Biochemist: The target is bacterial large ribosomal subunit protein uL22.

Target sequence: MEIQAITRYARMSPKKVREVANTITGRPALDAVDLLTIIPRKSARLINKTLKSAIANAENNNNLSADGLKVKFAIVEQGPVLKRFKAGARGTAKPRRKKMSHIRIVLTDGSDKN

Starting minibinder: PSEEEEEKLEKYYERRFKSLVEMAYILLQLKAKDEKDAEEGDEDTEEDEKETIEQIERNYAEMMRLAMKMASKLPRKYRVAFEEIVNQ

Backbone model:
């Protein structure tokens, strides 16, 4: 059984979010929560929030115990690109592109082999 | 304490110790990636990675301190093995 939660339109680079997401793939869900707590990045906090939402979905909607959950997938997709500017030298504006990310956390209860 | 209770406590400290060492290792790997990305000029690295590297170093030190505390509650062989890892 798979349970998921999604955070869309995170204002974070997919590359940087994937670096954190990859650290939790395959881990027990509660261990992943602890790991994400000690990683001092905005992406870790957002992934942790998404992970906690998936855990709550499993507990509240599917009557599963958090202790039995593992992170099956932590998938990061590129979202829209935001156009920004930053003040440049001599009063010029510099266009900046900020990538966005969609974060999908998929948990399994260990029964995925049917 | 019974032998069963003592074994359960030792297993708890050992699991905690291994988890803390693993978290410290992951922090070092993330630090190395952040340093490499900064050298390559990744456009998304400037704000987060400057503060993150210093914070990673602080969190690493705390994880290692806690790991040493767990090792001190384990048979001496674990503390000796931990000290050998740290000193390499």

Structural biologist: All structures and binding effects discussed here are model predictions, not experimental findings.

Biochemist: Is E51->R, in the binder's loop, positive, negative or null for affinity?

Structural biologist: Null, by prediction. Neither glutamate nor arginine makes lasting contact with the target, which probably explains why the charge reversal goes unnoticed. The starting sequence remains the working design.

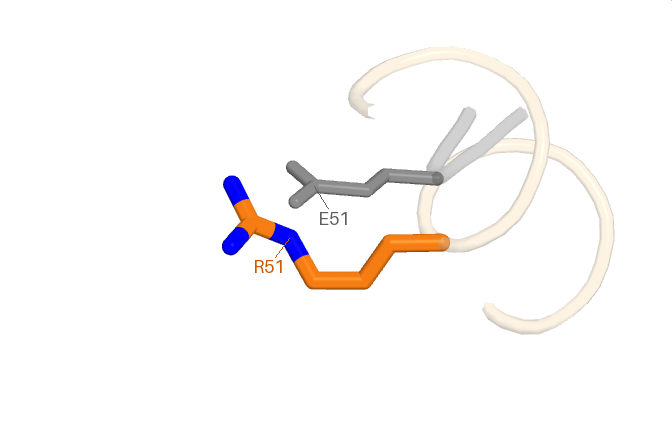
E51->R, with the old side chain gray and the new one orange; target residues, blue in close-ups, are too distant to appear here. In every panel, a dashed line is a polar contact in that particular model; the text goes by what most predictions agree on, which may be fewer bonds.

Biochemist: Does D37->Y/D44->G weaken the interaction?

Structural biologist: Yes, the modelled interaction weakens. On the binder's first helix, D37 forms salt bridges with target K15 and K16, whereas tyrosine only rests against them. In the loop, glycine gives up D44's glancing contact with target S13 and K99. The lysines may prefer an acidic partner, or glycine may loosen the loop; this pair cannot separate the effects.

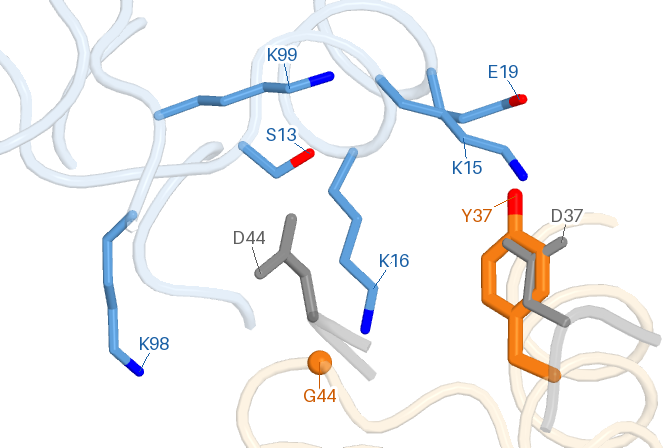
D37->Y/D44->G with target S13, K15, K16, E19, K98 and K99.

Biochemist: With A67->L in the second helix, does the binder hold on any differently?

Structural biologist: Yes, it is predicted to hold on far better. Alanine has no stable contact, while leucine reaches target I38, plausibly burying more hydrophobic surface. The binder also repositions, gaining salt bridges that include its R16 with target D34 and its E49 with target K42, while its D37 loses the bridge to target K15. This becomes the working design.

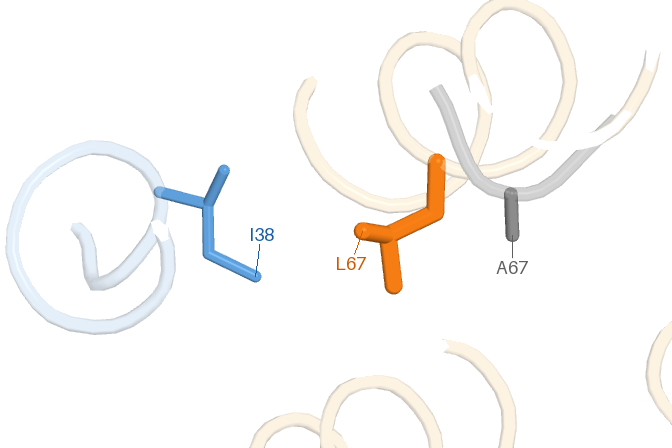
A67->L beside target I38, with the old binder overlaid on the new pose.

Biochemist: Does D44->E reduce affinity?

Structural biologist: No, predicted affinity seems steady. Either loop residue sits against target S13 and hydrogen-bonds to it. Glutamate loses the salt bridge with target K99 at no apparent cost, and the working design keeps D44.

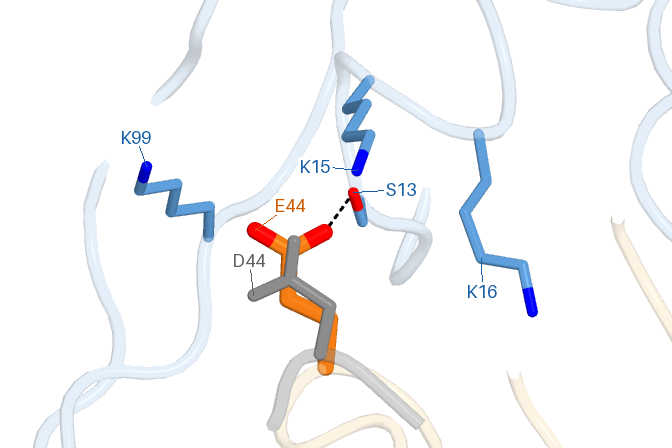
D44->E with target S13, K15, K16 and K99.

Biochemist: Relative to the working design, is E46->Q tighter or looser?

Structural biologist: Far looser, the prediction says. E46 in the binder's loop forms a salt bridge with target R96, which neutral glutamine cannot do. However, the variant cannot be placed reliably on the target, so its contacts are unknown and the cause stays uncertain.

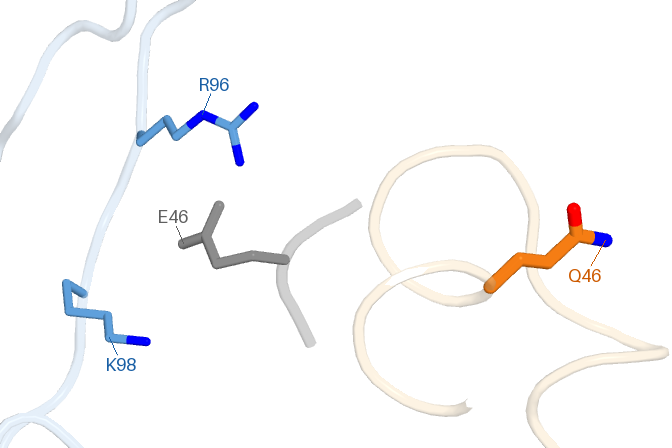
E46->Q overlaid on the earlier design's pose, with target R96 and K98.

Biochemist: Would D44->E/E49->D be a step backward?

Structural biologist: No, the computed result is more like standing still. Both loop positions stay acidic. Binder E44 retains target S13 and K99 this time and also touches K15, while the shorter binder D49 still pairs with target K42. Neither swap is carried forward.

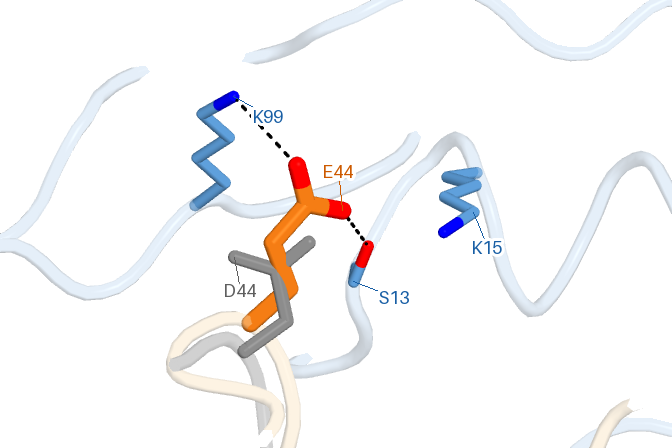
D44->E with target S13, K15 and K99.

Biochemist: How would you rate L67->Y for affinity?

Structural biologist: Strongly negative, according to the model. Tyrosine still lies against target I38, and binder R16 and S19 even gain polar contacts with target D31, so the contacts don't explain the drop. My inference is that this spot on the second helix suits leucine's size and shape, with alanine too short and tyrosine too bulky or polar. Leucine stays.

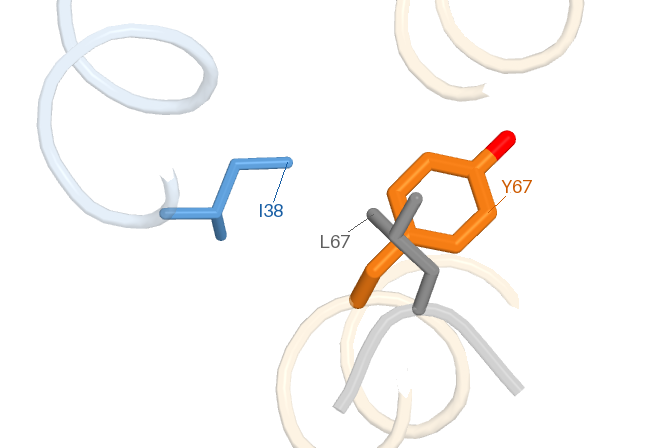
L67->Y beside target I38.

Biochemist: Does K33->L/E46->N weaken the interaction?

Structural biologist: No, the predicted interaction tightens, and both swaps enter the working design. On the first helix, leucine leans on target E19 as lysine did. In the loop, asparagine trades the salt bridge with target R96 for hydrogen bonds to target S13 and the K99 backbone, nestling against K98 and K99. That network may help, although neither swap is tested alone. It also shows that a charge at binder position 46 is dispensable here, despite the glutamine result.

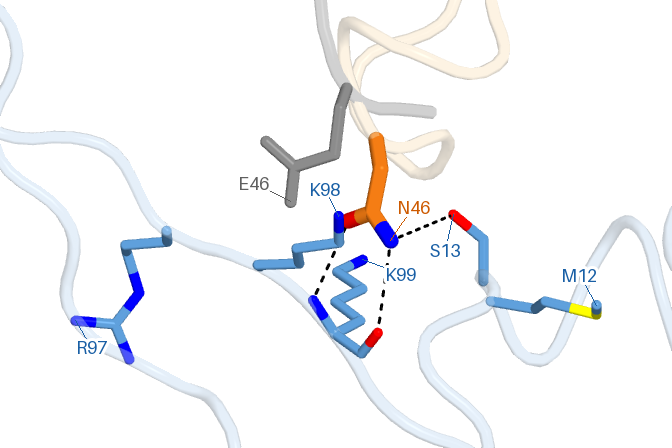
E46->N with target M12, S13, R97, K98 and K99, the old binder overlaid on the new pose.

Biochemist: If we swap in D42->R/E49->T, does the binder's hold change?

Structural biologist: Yes, it is expected to lose much of its hold. In the loop, D42's salt bridge with target K15 gives way to arginine facing a like charge. Binder E49, which by now touches target M12 and hydrogen-bonds to S13, becomes a threonine with no regular partner. Binder N46 loses its bonds to S13 too. Repulsion and lost loop anchoring could both contribute.

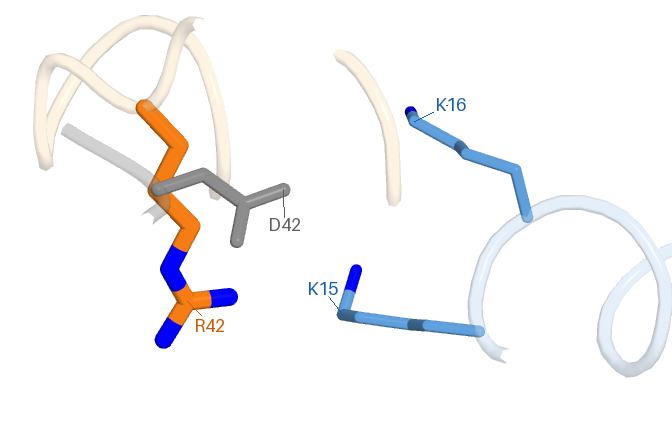
D42->R with target K15 and K16.

Biochemist: Does D48->R reduce affinity?

Structural biologist: Yes, computed affinity falls sharply. This loop aspartate pairs with target K98, while arginine finds no lasting partner. The binder shifts, and its D42 and D44 lose their salt bridges with target K15 and K99, respectively. A positive charge seems poorly suited to this lysine-rich surface.

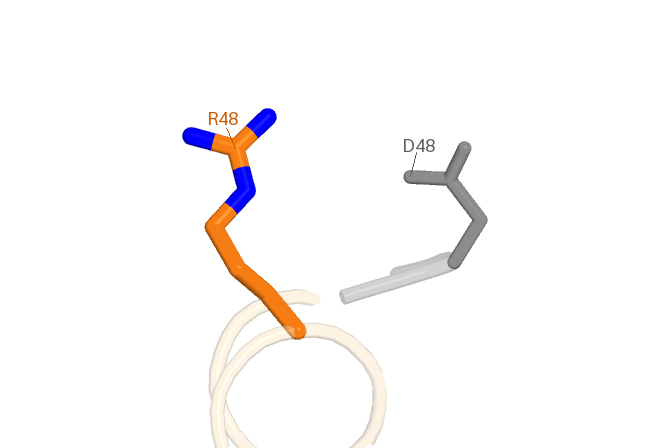
D48->R with the old binder overlaid on the new pose and no target residue near enough to draw.

Biochemist: Is the T45->I variant tighter or looser than the working design?

Structural biologist: Neither; predicted affinity roughly matches. Both branched side chains lie against target K16 from the loop, suggesting that the hydroxyl is unnecessary. Elsewhere, binder D37 loses its salt bridges but also escapes the like charge of target E19, and binder L27 gains contact with target I39. These changes may offset each other. Threonine stays.

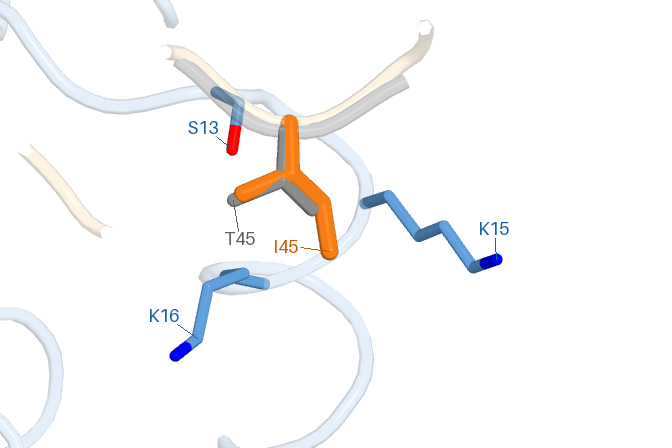
T45->I with target S13, K15 and K16.

Biochemist: Would M63->S be a step backward?

Structural biologist: No, it is a predicted step forward and joins the working design. Methionine on the second helix covers target I38 and P40, whereas serine hydrogen-bonds to the I38 backbone. Binder R15 and R16 gain salt bridges with target D31, and R16 with target D34, though binder M23 leaves I38. A small polar residue may satisfy the backbone while letting the helices settle differently.

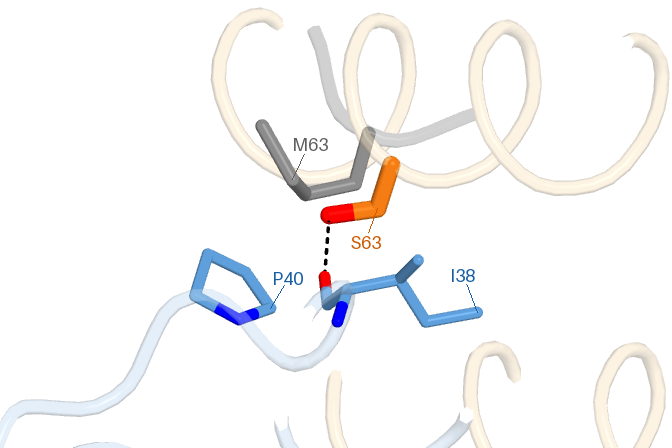
M63->S with target I38 and P40.

Biochemist: In this background, is D44->E positive, negative or null?

Structural biologist: Most likely null, going by the model. Aspartate's contacts with target S13 and salt bridge with K99 give way to packing against target K15 and a backbone hydrogen bond to K99. The loop appears to accept either arrangement, and D44 remains.

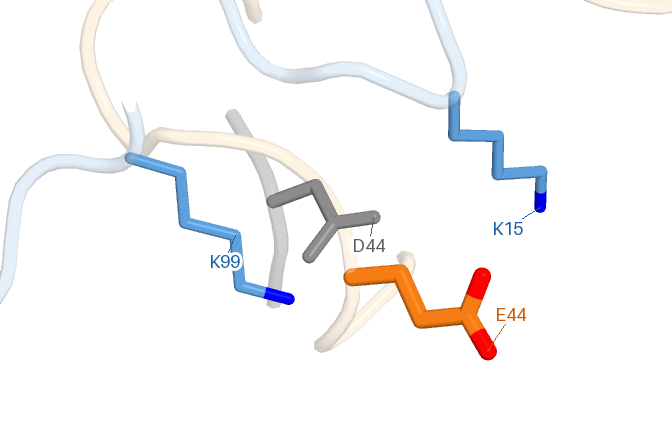
D44->E with target K15 and K99, the old binder overlaid on the new pose.

Biochemist: Does L27->M/Y60->I weaken the interaction?

Structural biologist: Yes, it is predicted to weaken. On the first helix, methionine keeps leucine's contacts with target I38 and I39 and adds P40. On the second, isoleucine loses tyrosine's contact with that proline. Binder R16, S19 and M23 also disengage from target D31. Aromatic rings often stack well on proline, so losing tyrosine is a plausible cause, but methionine could share the blame.

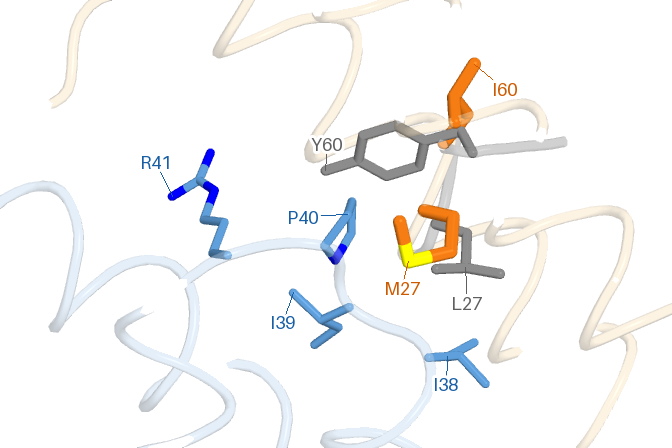
L27->M/Y60->I with target I38, I39, P40 and R41.

Biochemist: With L33->I/D37->E, does the binder hold on any differently?

Structural biologist: Not really; the modelled hold is much the same. Both first-helix swaps preserve the chemistry: isoleucine still rests on target E19, and glutamate still forms a salt bridge with target K16. Neither is adopted.

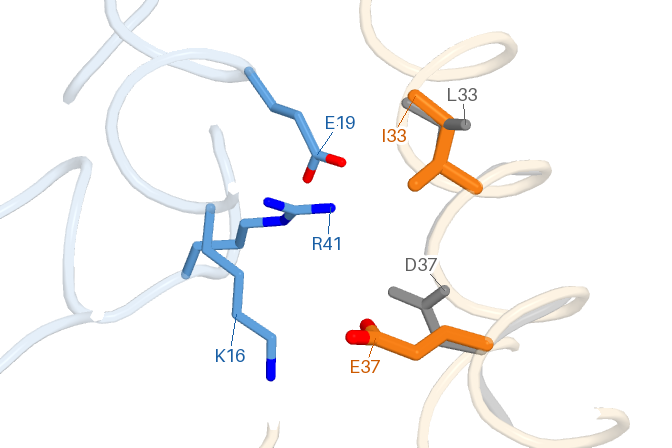
L33->I/D37->E with target K16, E19 and R41.

Biochemist: Does D44->T reduce affinity?

Structural biologist: No, computed affinity seems unchanged. Threonine gives up target S13 and the K99 salt bridge, but its backbone hydrogen-bonds to K99, which requires no side-chain charge. The working design stays as it is.

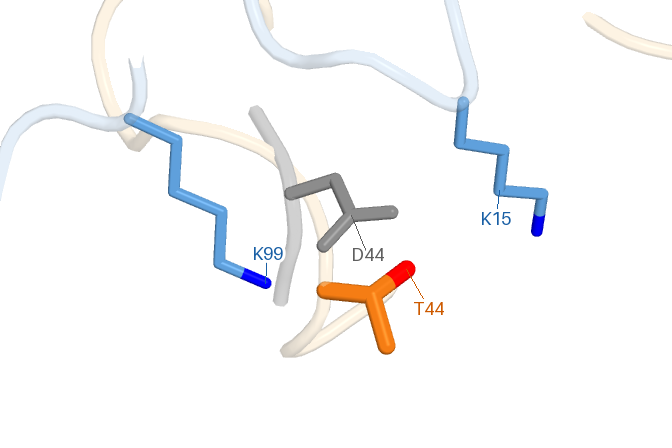
D44->T with target K15 and K99, the old binder overlaid on the new pose.

Biochemist: And is D44->I tighter or looser?

Structural biologist: Neither, by prediction. Isoleucine only grazes target K99 and loses aspartate's hydrogen bond and salt bridge. Those bonds apparently add little, perhaps because water competes for them on an exposed loop. The swap is not kept.

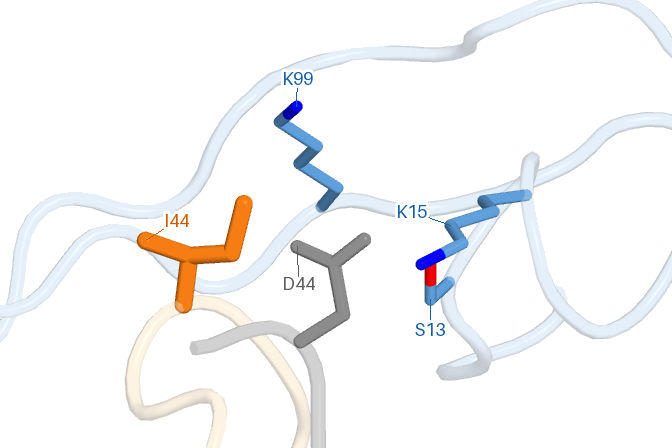
D44->I with target S13, K15 and K99.

Biochemist: Would I26->T set the binder back?

Structural biologist: No, predicted binding stands still. On the first helix, threonine preserves isoleucine's packing against target T23 and L35 and adds a hydrogen bond to target R27. That bond may compensate for the smaller hydrophobic surface. Isoleucine stays.

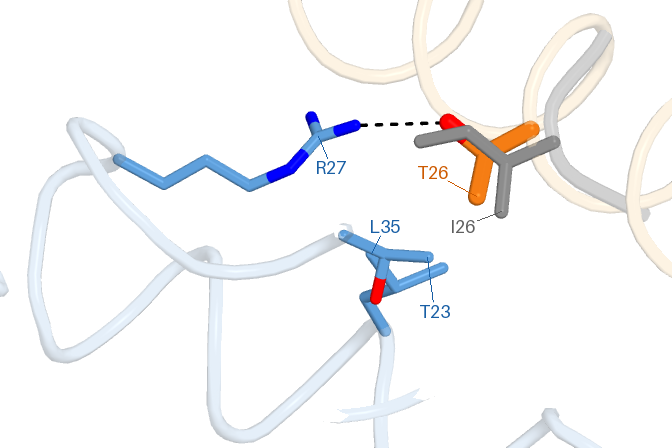
I26->T with target T23, R27 and L35.

Biochemist: Which design comes out best overall?

Structural biologist: The one carrying K33->L/E46->N/M63->S/A67->L. It is predicted to bind far better than the start, with a confidently modelled interface.

Final sequence: PSEEEEEKLEKYYERRFKSLVEMAYILLQLKALDEKDAEEGDEDTNEDEKETIEQIERNYAESMRLLMKMASKLPRKYRVAFEEIVNQ

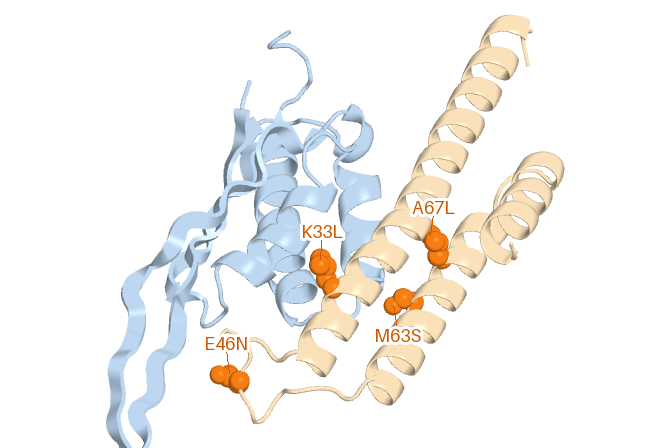
The final complex, with the target pale blue, the binder pale orange and side chains that differ from the start as orange spheres.

Biochemist: So what does this target want from a binder?

Structural biologist: The predictions favor hydrophobic cover for target L35, I38, I39 and P40, supplied by binder M23, I26, L27, L30, Y60, L66 and L67. The clearest individual gains come from leucine at 67 against target I38 and a small serine at 63 bonding to its backbone. Position 26 also accepts threonine.

Around that patch, they favor complementary charges: binder R15 and R16 near target D31, and binder E22, D34, D37 and E49 opposite target R27, R41, K16 and K42, respectively. Binder L33 and N46 are favored as a pair, although N46's contacts do not persist in the final model. Position 44 tolerates acidic, polar and hydrophobic side chains, and the swaps at 45 and 51 change little.

They disfavor tyrosine at binder position 67, glutamine at 46 and arginine at 48, along with the pairs D37->Y/D44->G, D42->R/E49->T and L27->M/Y60->I. Where the binder faces the target's lysines, the predictions favor keeping it broadly acidic.